Client: The target is the ribonuclease P protein component from the Terrabacteria group: MKKQYRVKKSEEIEKIIKEKNYKSNPYLTLYKRNNTETGHFRYAISVGKKIGNAVERNRIKRLITAVIDNLSIDLDSSTDVFIIARVQIKELSYDELKKQLEYLFRKQKLIKGEKNG

The starting minibinder is: NARQRIRDTYEILRDQFGEEGVRRADRVVEIMRRLGPSADSREVAEQVAREFGLEPGENYDYYDPDNPNSELIRIVIMLYGMREDILEVLAEQ

Folding the sequences together gives this model.
């Protein structure tokens, strides 16, 4: 996924948080904001220093990015998300992280065309 | 409710930055209380930087996790994003 799909400005992340629309599990917190201005899904990732050193933080960022890349054609194009990696996420394999992130994406109705009914 | 969202945010900040992050968050909340509802996020960030001894910077507008000042910026972003909840709860006291 291209870097242009990343939310970089503090003001834009503040708007995502201000929506008060978030879901959490022990591994992740996911904030969501509807945004029709960009025409594609955008995201920001926060990985705090308590997770580990720069190598481990980059590993977690790469795993989350890889999951998003795998889902990209299926993601709602009118949404910005802010993804916060909790400390326990470092215990997860790629497959486990993928399941946890996909679960939150479905709870936030970010997967196009899916009905959970 | 506002109180639960504030608790959730503090849990996240402790998870991300430890007890030092929580102490900084308390300082940010106090600064937001003093500046009032009309202050924007840059004004809050600049006052936070002055109180922690950091110089105000041109890059407060960027979210950059590798910048040494990014912890303060991330804390300010989180708390300013929920500023309505924070000021609501503070007004109840």
């Amino acid at each position: 996924m291209k870097k242009q799909y990343r939310v970089k400005k503090s003001e834009e992340i503040e708007k995502i948080i201000k929506e008060k629309n978030y879901k959490s599990n022990p591994y992740l917190t996911l904030y969501k904001r509807n945004n029709t201005e960009t025409g594609h899904f955008r995201y920001a990732i926060s990985v705090g220093k308590k997770i580990g050193n720069a190598v481990e933080r980059n590993r977690i960022k790469r795993l989350i990015t890889a999951v998003i890349d795998n889902l990209s054609i299926d993601l709602d194009s009118s949404t910005d998300v802010f993804i916060i990696a909790r400390v326990q996420i470092k215990e997860l394999s790629y497959d486990e992280l993928k399941k946890q992130l996909e679960y939150l994406f479905r709870k936030q109705k970010l997967i196009k065309g899916e009905k959970n009914g | 409710n506002a109180r639960q969202r504030i608790r959730d945010t503090y849990e996240i900040l402790r998870d991300q930055f430890g007890e030092e992050g929580v102490r900084r968050a308390d300082r940010v909340v106090e600064i937001m209380r003093r500046l009032g509802p009309s202050a924007d996020s840059r004004e809050v960030a600049e006052q936070v930087a002055r109180e922690f001894g950091l110089e105000p910077g041109e890059n407060y507008d960027y979210y950059d996790p590798d910048n040494p000042n990014s912890e303060l910026i991330r804390i300010v972003i989180m708390l300013y994003g929920m500023r309505e909840d924070i000021l609501e709860v503070l007004a109840e006291q």

Consultant: Every structure and binding effect here is predicted, and nothing is measured.

Client: What does Q16V/G81S do to the binder?

Consultant: It badly underperforms the starting design in silico, with no reliable bound structure. Binder Gln16 hydrogen-bonds to target Ser46 and the backbone of Gly48 and Ala85, which valine's side chain cannot do. That is a likely cause, though serine could also crowd Gly81's spot near target Ile17.

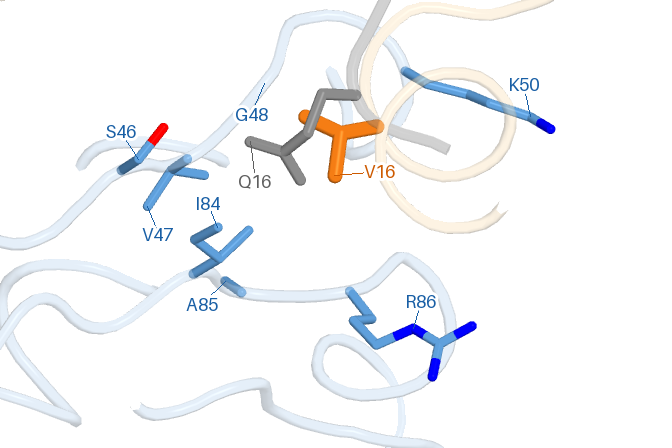
Q16V near target Ser46, Gly48 and Ala85, with the old side chain gray, the new one orange and target residues blue. In every panel, a dashed line is a polar contact in that particular model; the discussion ignores those that don't recur across predictions.

Client: What about M78F/Y80K?

Consultant: This mutant outperforms the start in silico and becomes the running best. Binder Phe78 covers the same greasy patch as methionine did: target Ile17, Phe82 and Ile84. Lys80 keeps tyrosine's contact with target Glu14 and adds a salt bridge. Either mutation could be responsible.

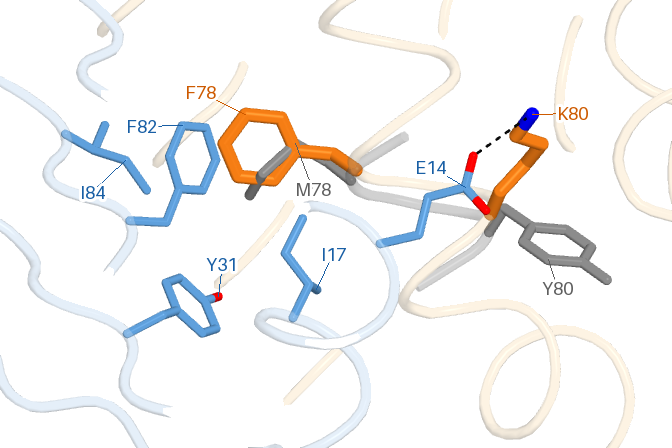
M78F/Y80K with target Glu14, Ile17, Phe82 and Ile84.

Client: With those carried forward, how does I12K/D66E fare?

Consultant: It underperforms heavily in silico, and its placement is uncertain. Binder Ile12 rests against target Tyr31 and Ile84, where burying a charge would probably be costly. The other mutation may also disturb the salt bridge from binder loop residue Asp66 to target Lys61.

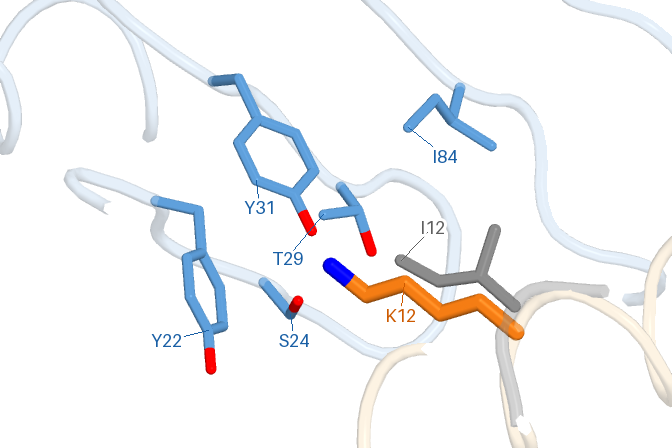
I12K, overlaid on the earlier design's pose, near target Tyr31 and Ile84.

Client: And D61S/K80R?

Consultant: It ties with the running best in silico and is not kept. Binder residue 61 bonds to target Ser10 through its backbone, which serine preserves. Arg80, positive like lysine, still pairs with target Glu14.

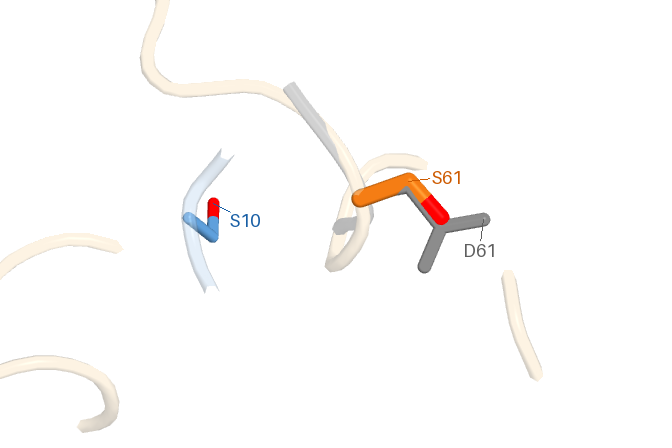
D61S beside target Ser10.

Client: What happens with F17V/Y63F?

Consultant: In silico, it underperforms. Binder Val17 trades the ring's contact with target Gly48 for a backbone hydrogen bond to Lys49. In the binder's loop, Phe63 still meets target Ile13 but lacks the hydroxyl that bonded to the Ile45 backbone. Either loss might matter.

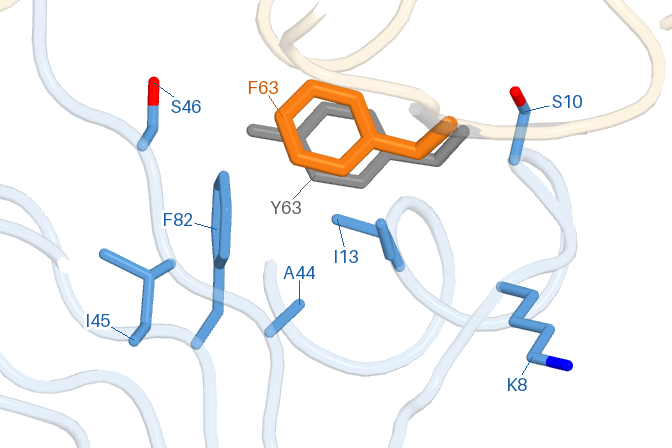
Y63F among target Lys8, Ile13, Ile45 and Ser46.

Client: How about G18A/Y60W?

Consultant: The pair underperforms in silico, for no obvious local reason. Binder loop residue 18 still only grazes target Lys50, and Trp60 keeps the backbone bond to target Ser10. Elsewhere, binder Ile12 leaves target Tyr31 and binder Phe17 leaves target Gly48, suggesting a small shift in fit.

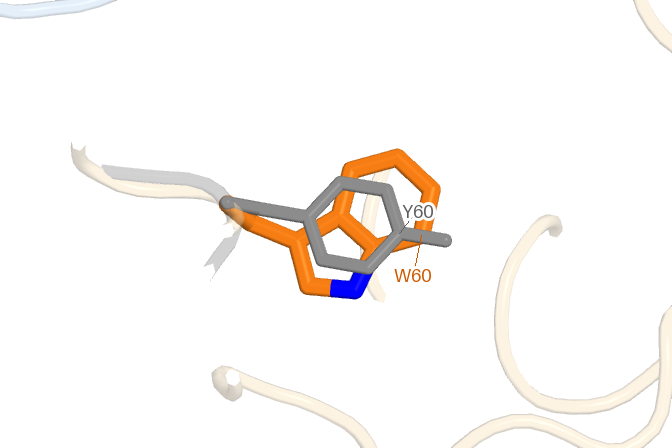
Y60W, with no target residue close enough to be drawn.

Client: What comes of D8M/F17A?

Consultant: This mutant underperforms the running best in silico. Met8, in the binder's first helix, touches target Tyr22 and Thr29 but loses aspartate's hydrogen bond to Tyr22. Binder Ala17, like valine, gives up target Gly48 for a backbone bond to Lys49. Neither mutation can be singled out.

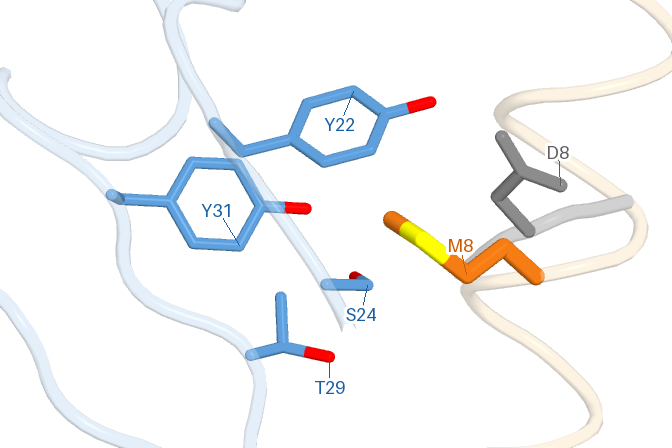
D8M near target Tyr22 and Thr29.

Client: And I12L/E84D?

Consultant: The two designs come out level in silico, so the running best stays. Binder Leu12 exchanges target Tyr31 for Thr29 and Arg86 while holding Ile84, as suits another hydrophobic side chain. Binder residue 84 merely brushes target Lys20 with either acid.

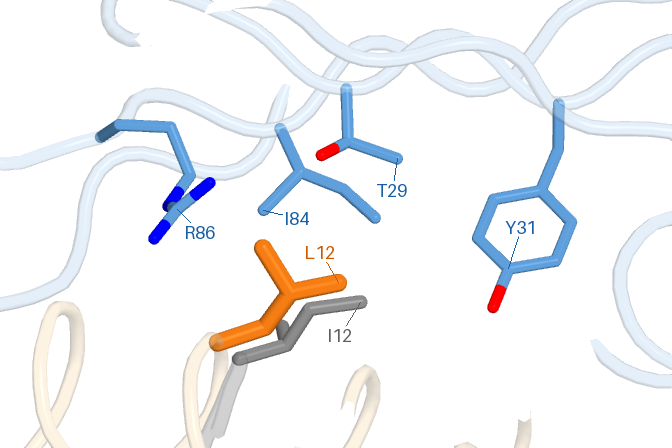
I12L with target Thr29, Tyr31, Ile84 and Arg86.

Client: What does E11W/K80W give?

Consultant: A mutant that underperforms in silico. Binder Glu11 pairs with target Arg86, whereas Trp11 finds no lasting partner. Binder Trp80 touches target Glu14 but offers no opposite charge. Lost charge pairing is a plausible explanation at both sites.

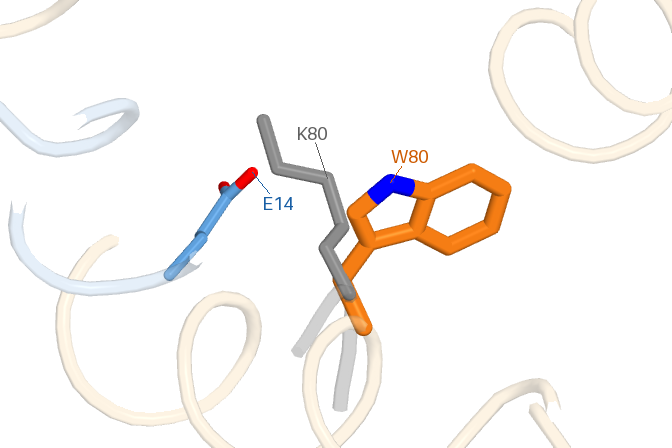
K80W beside target Glu14.

Client: How does F17L/E71M compare?

Consultant: It underperforms in silico. Binder Leu17 lacks phenylalanine's contact with target Gly48. Met71, in the binder's fourth helix, loses both glutamate's salt bridge and its packing with target Lys49. Neither new side chain engages the target consistently, which may explain the drop.

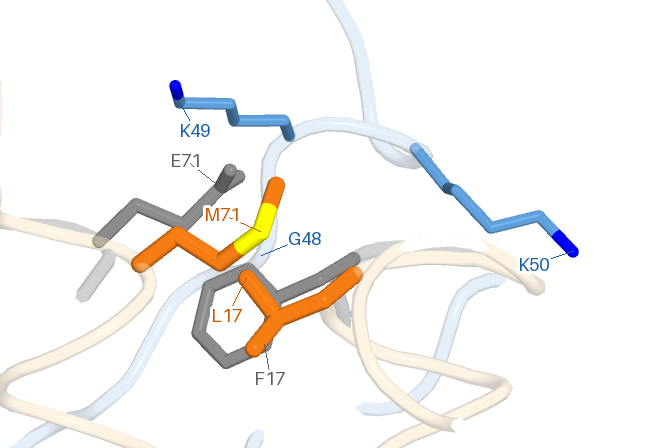
F17L/E71M near target Gly48, Lys49 and Lys50.

Client: What about I12V/K80R?

Consultant: In silico it roughly matches the running best, which stays. The smaller binder Val12 lets go of target Tyr31, keeps Ile84 and touches Arg86. Binder Arg80 preserves the salt bridge to target Glu14.

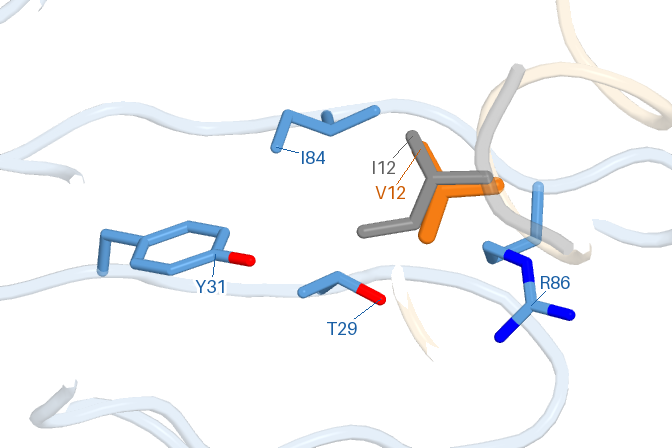
I12V with target Tyr31, Ile84 and Arg86.

Client: And G81A/M82L?

Consultant: It outperforms the running best in silico and replaces it. Where glycine scarcely reached the target, binder Ala81 nestles against target Ile17 and Lys18; alanine also tends to stabilize helices. Binder Leu82 gives up methionine's contact with Ile17. The added methyl group may explain the gain, but neither mutation is tested alone.

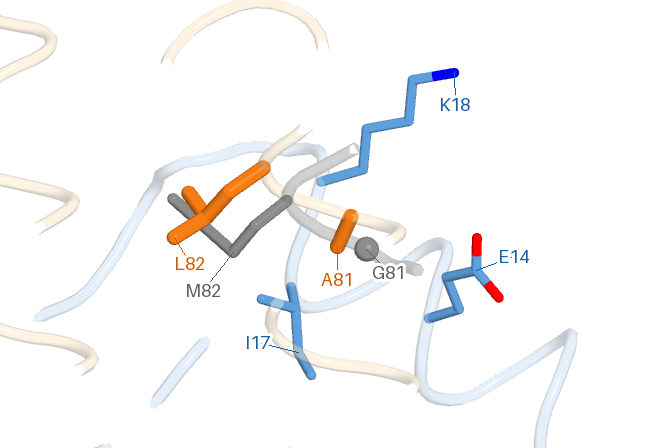
G81A/M82L near target Glu14, Ile17 and Lys18.

Client: Building on that design, what does S70A/R74L do?

Consultant: It underperforms in silico. Binder Arg74 hydrogen-bonds to the backbone of target Val47; leucine cannot, and leans on target Phe82 instead. Binder Tyr62 meanwhile loses its packing with target Ser46 and Phe82. Binder residue 70 stays out of the interface, so position 74 is the likelier cause.

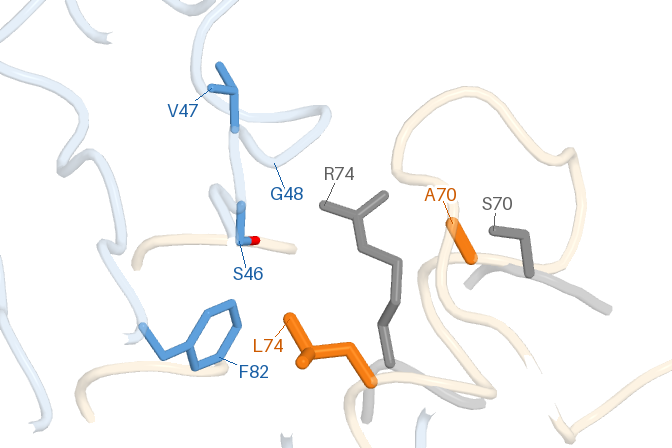
S70A/R74L near target Ser46, Val47 and Phe82.

Client: How does I12V/I73M do?

Consultant: The combination underperforms in silico. Binder Val12 keeps target Ile84 but loses Tyr31, and binder Met73 loses isoleucine's faint contact with target Ser10. Valine was tolerated in an earlier mutant, so Met73 or the changed background may matter; the contacts do not settle it.

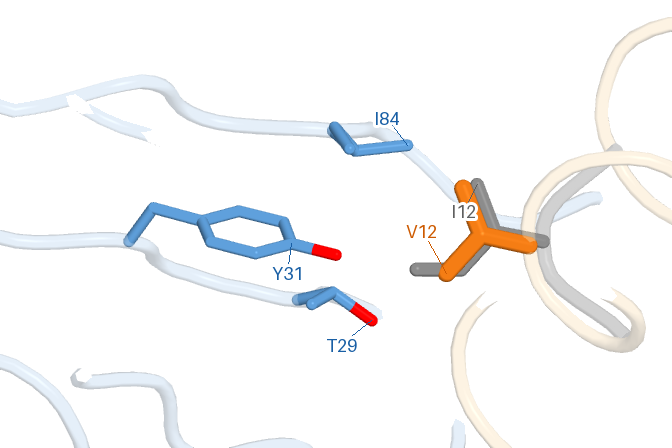
I12V near target Thr29, Tyr31 and Ile84.

Client: What about Y63W/K80Y?

Consultant: Against the running best, it underperforms in silico. In that design the binder's loop has shifted, with Tyr62 lying against target Ile13, Ser46 and Phe82 while Tyr63 hardly meets the target. Trp63 moves onto that same patch, perhaps competing with Tyr62, which loses its packing with Ser46. Binder Tyr80 also forfeits the salt bridge to target Glu14.

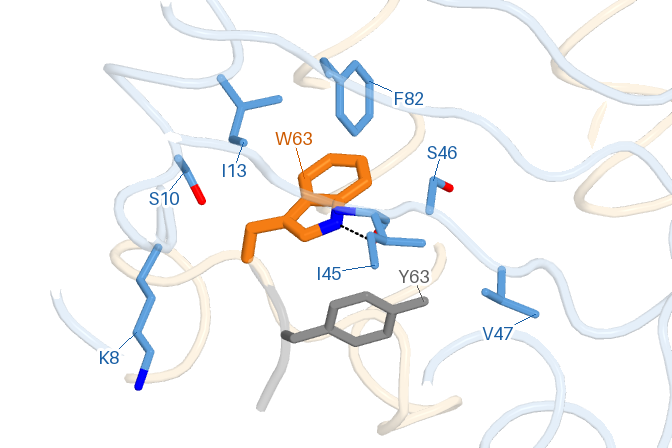
Y63W among target Ile13, Ser46 and Phe82.

Client: And Y62E/I75A?

Consultant: It underperforms by a wide margin in silico. Binder Tyr62 fills that patch and hydrogen-bonds to target Ser46 and the Lys8 backbone, whereas Glu62 only skims target Lys8 and Ser10. Binder Tyr63 takes over the Lys8 and Ile13 contacts, apparently without compensating. Binder residue 75 makes no lasting target contact, though shrinking it could weaken the fold.

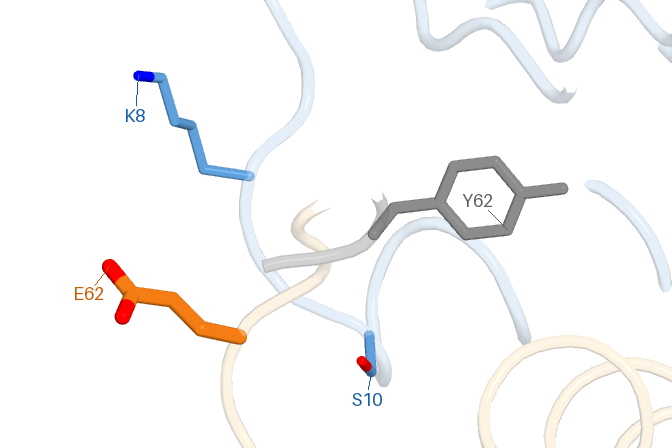
Y62E near target Lys8 and Ser10, with the previous binder overlaid on the new pose.

Client: Which design is best overall?

Consultant: The one carrying M78F/Y80K/G81A/M82L, which far outperforms the start in silico and has a confidently predicted interface: NARQRIRDTYEILRDQFGEEGVRRADRVVEIMRRLGPSADSREVAEQVAREFGLEPGENYDYYDPDNPNSELIRIVIFLKALREDILEVLAEQ

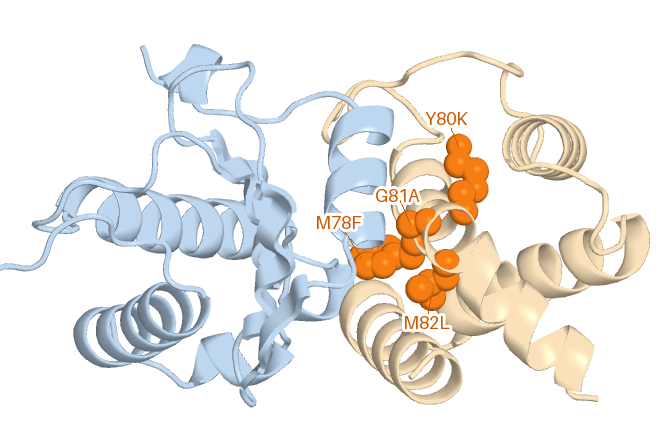
The final complex, with the target pale blue, the binder pale orange and side chains that differ from the start as orange spheres.

Client: What does this target want from a binder?

Consultant: The predictions favor hydrophobic contacts surrounded by matched polar groups, though paired mutations leave individual contributions uncertain.

The binder's first helix does best with an aliphatic residue at 12 against target Ile84, and Gln16 bonding to target Ser46 and nearby backbone. Every mutant replacing binder Phe17 fares worse, although its Gly48 contact is absent from the final model. In the loop, the favored arrangement has an aromatic Tyr62 over target Ile13 and Phe82, with backbone bonds to target Lys8 and Ser10. In the fourth helix, it has Phe78 on target Ile17, Phe82 and Ile84, and a small Ala81 against target Ile17 and Lys18.

Around these, the models favor lysine or arginine at binder position 80 for target Glu14, binder Glu11 for target Arg86, and binder Glu71 for target Lys49. Binder Asp8 and Arg74 supply hydrogen bonds to target Tyr22 and Val47, respectively. The predictions argue against charges at binder positions 12 and 62, a bulkier ring at 63, and swapping these polar partners, especially Gln16, for hydrophobic side chains.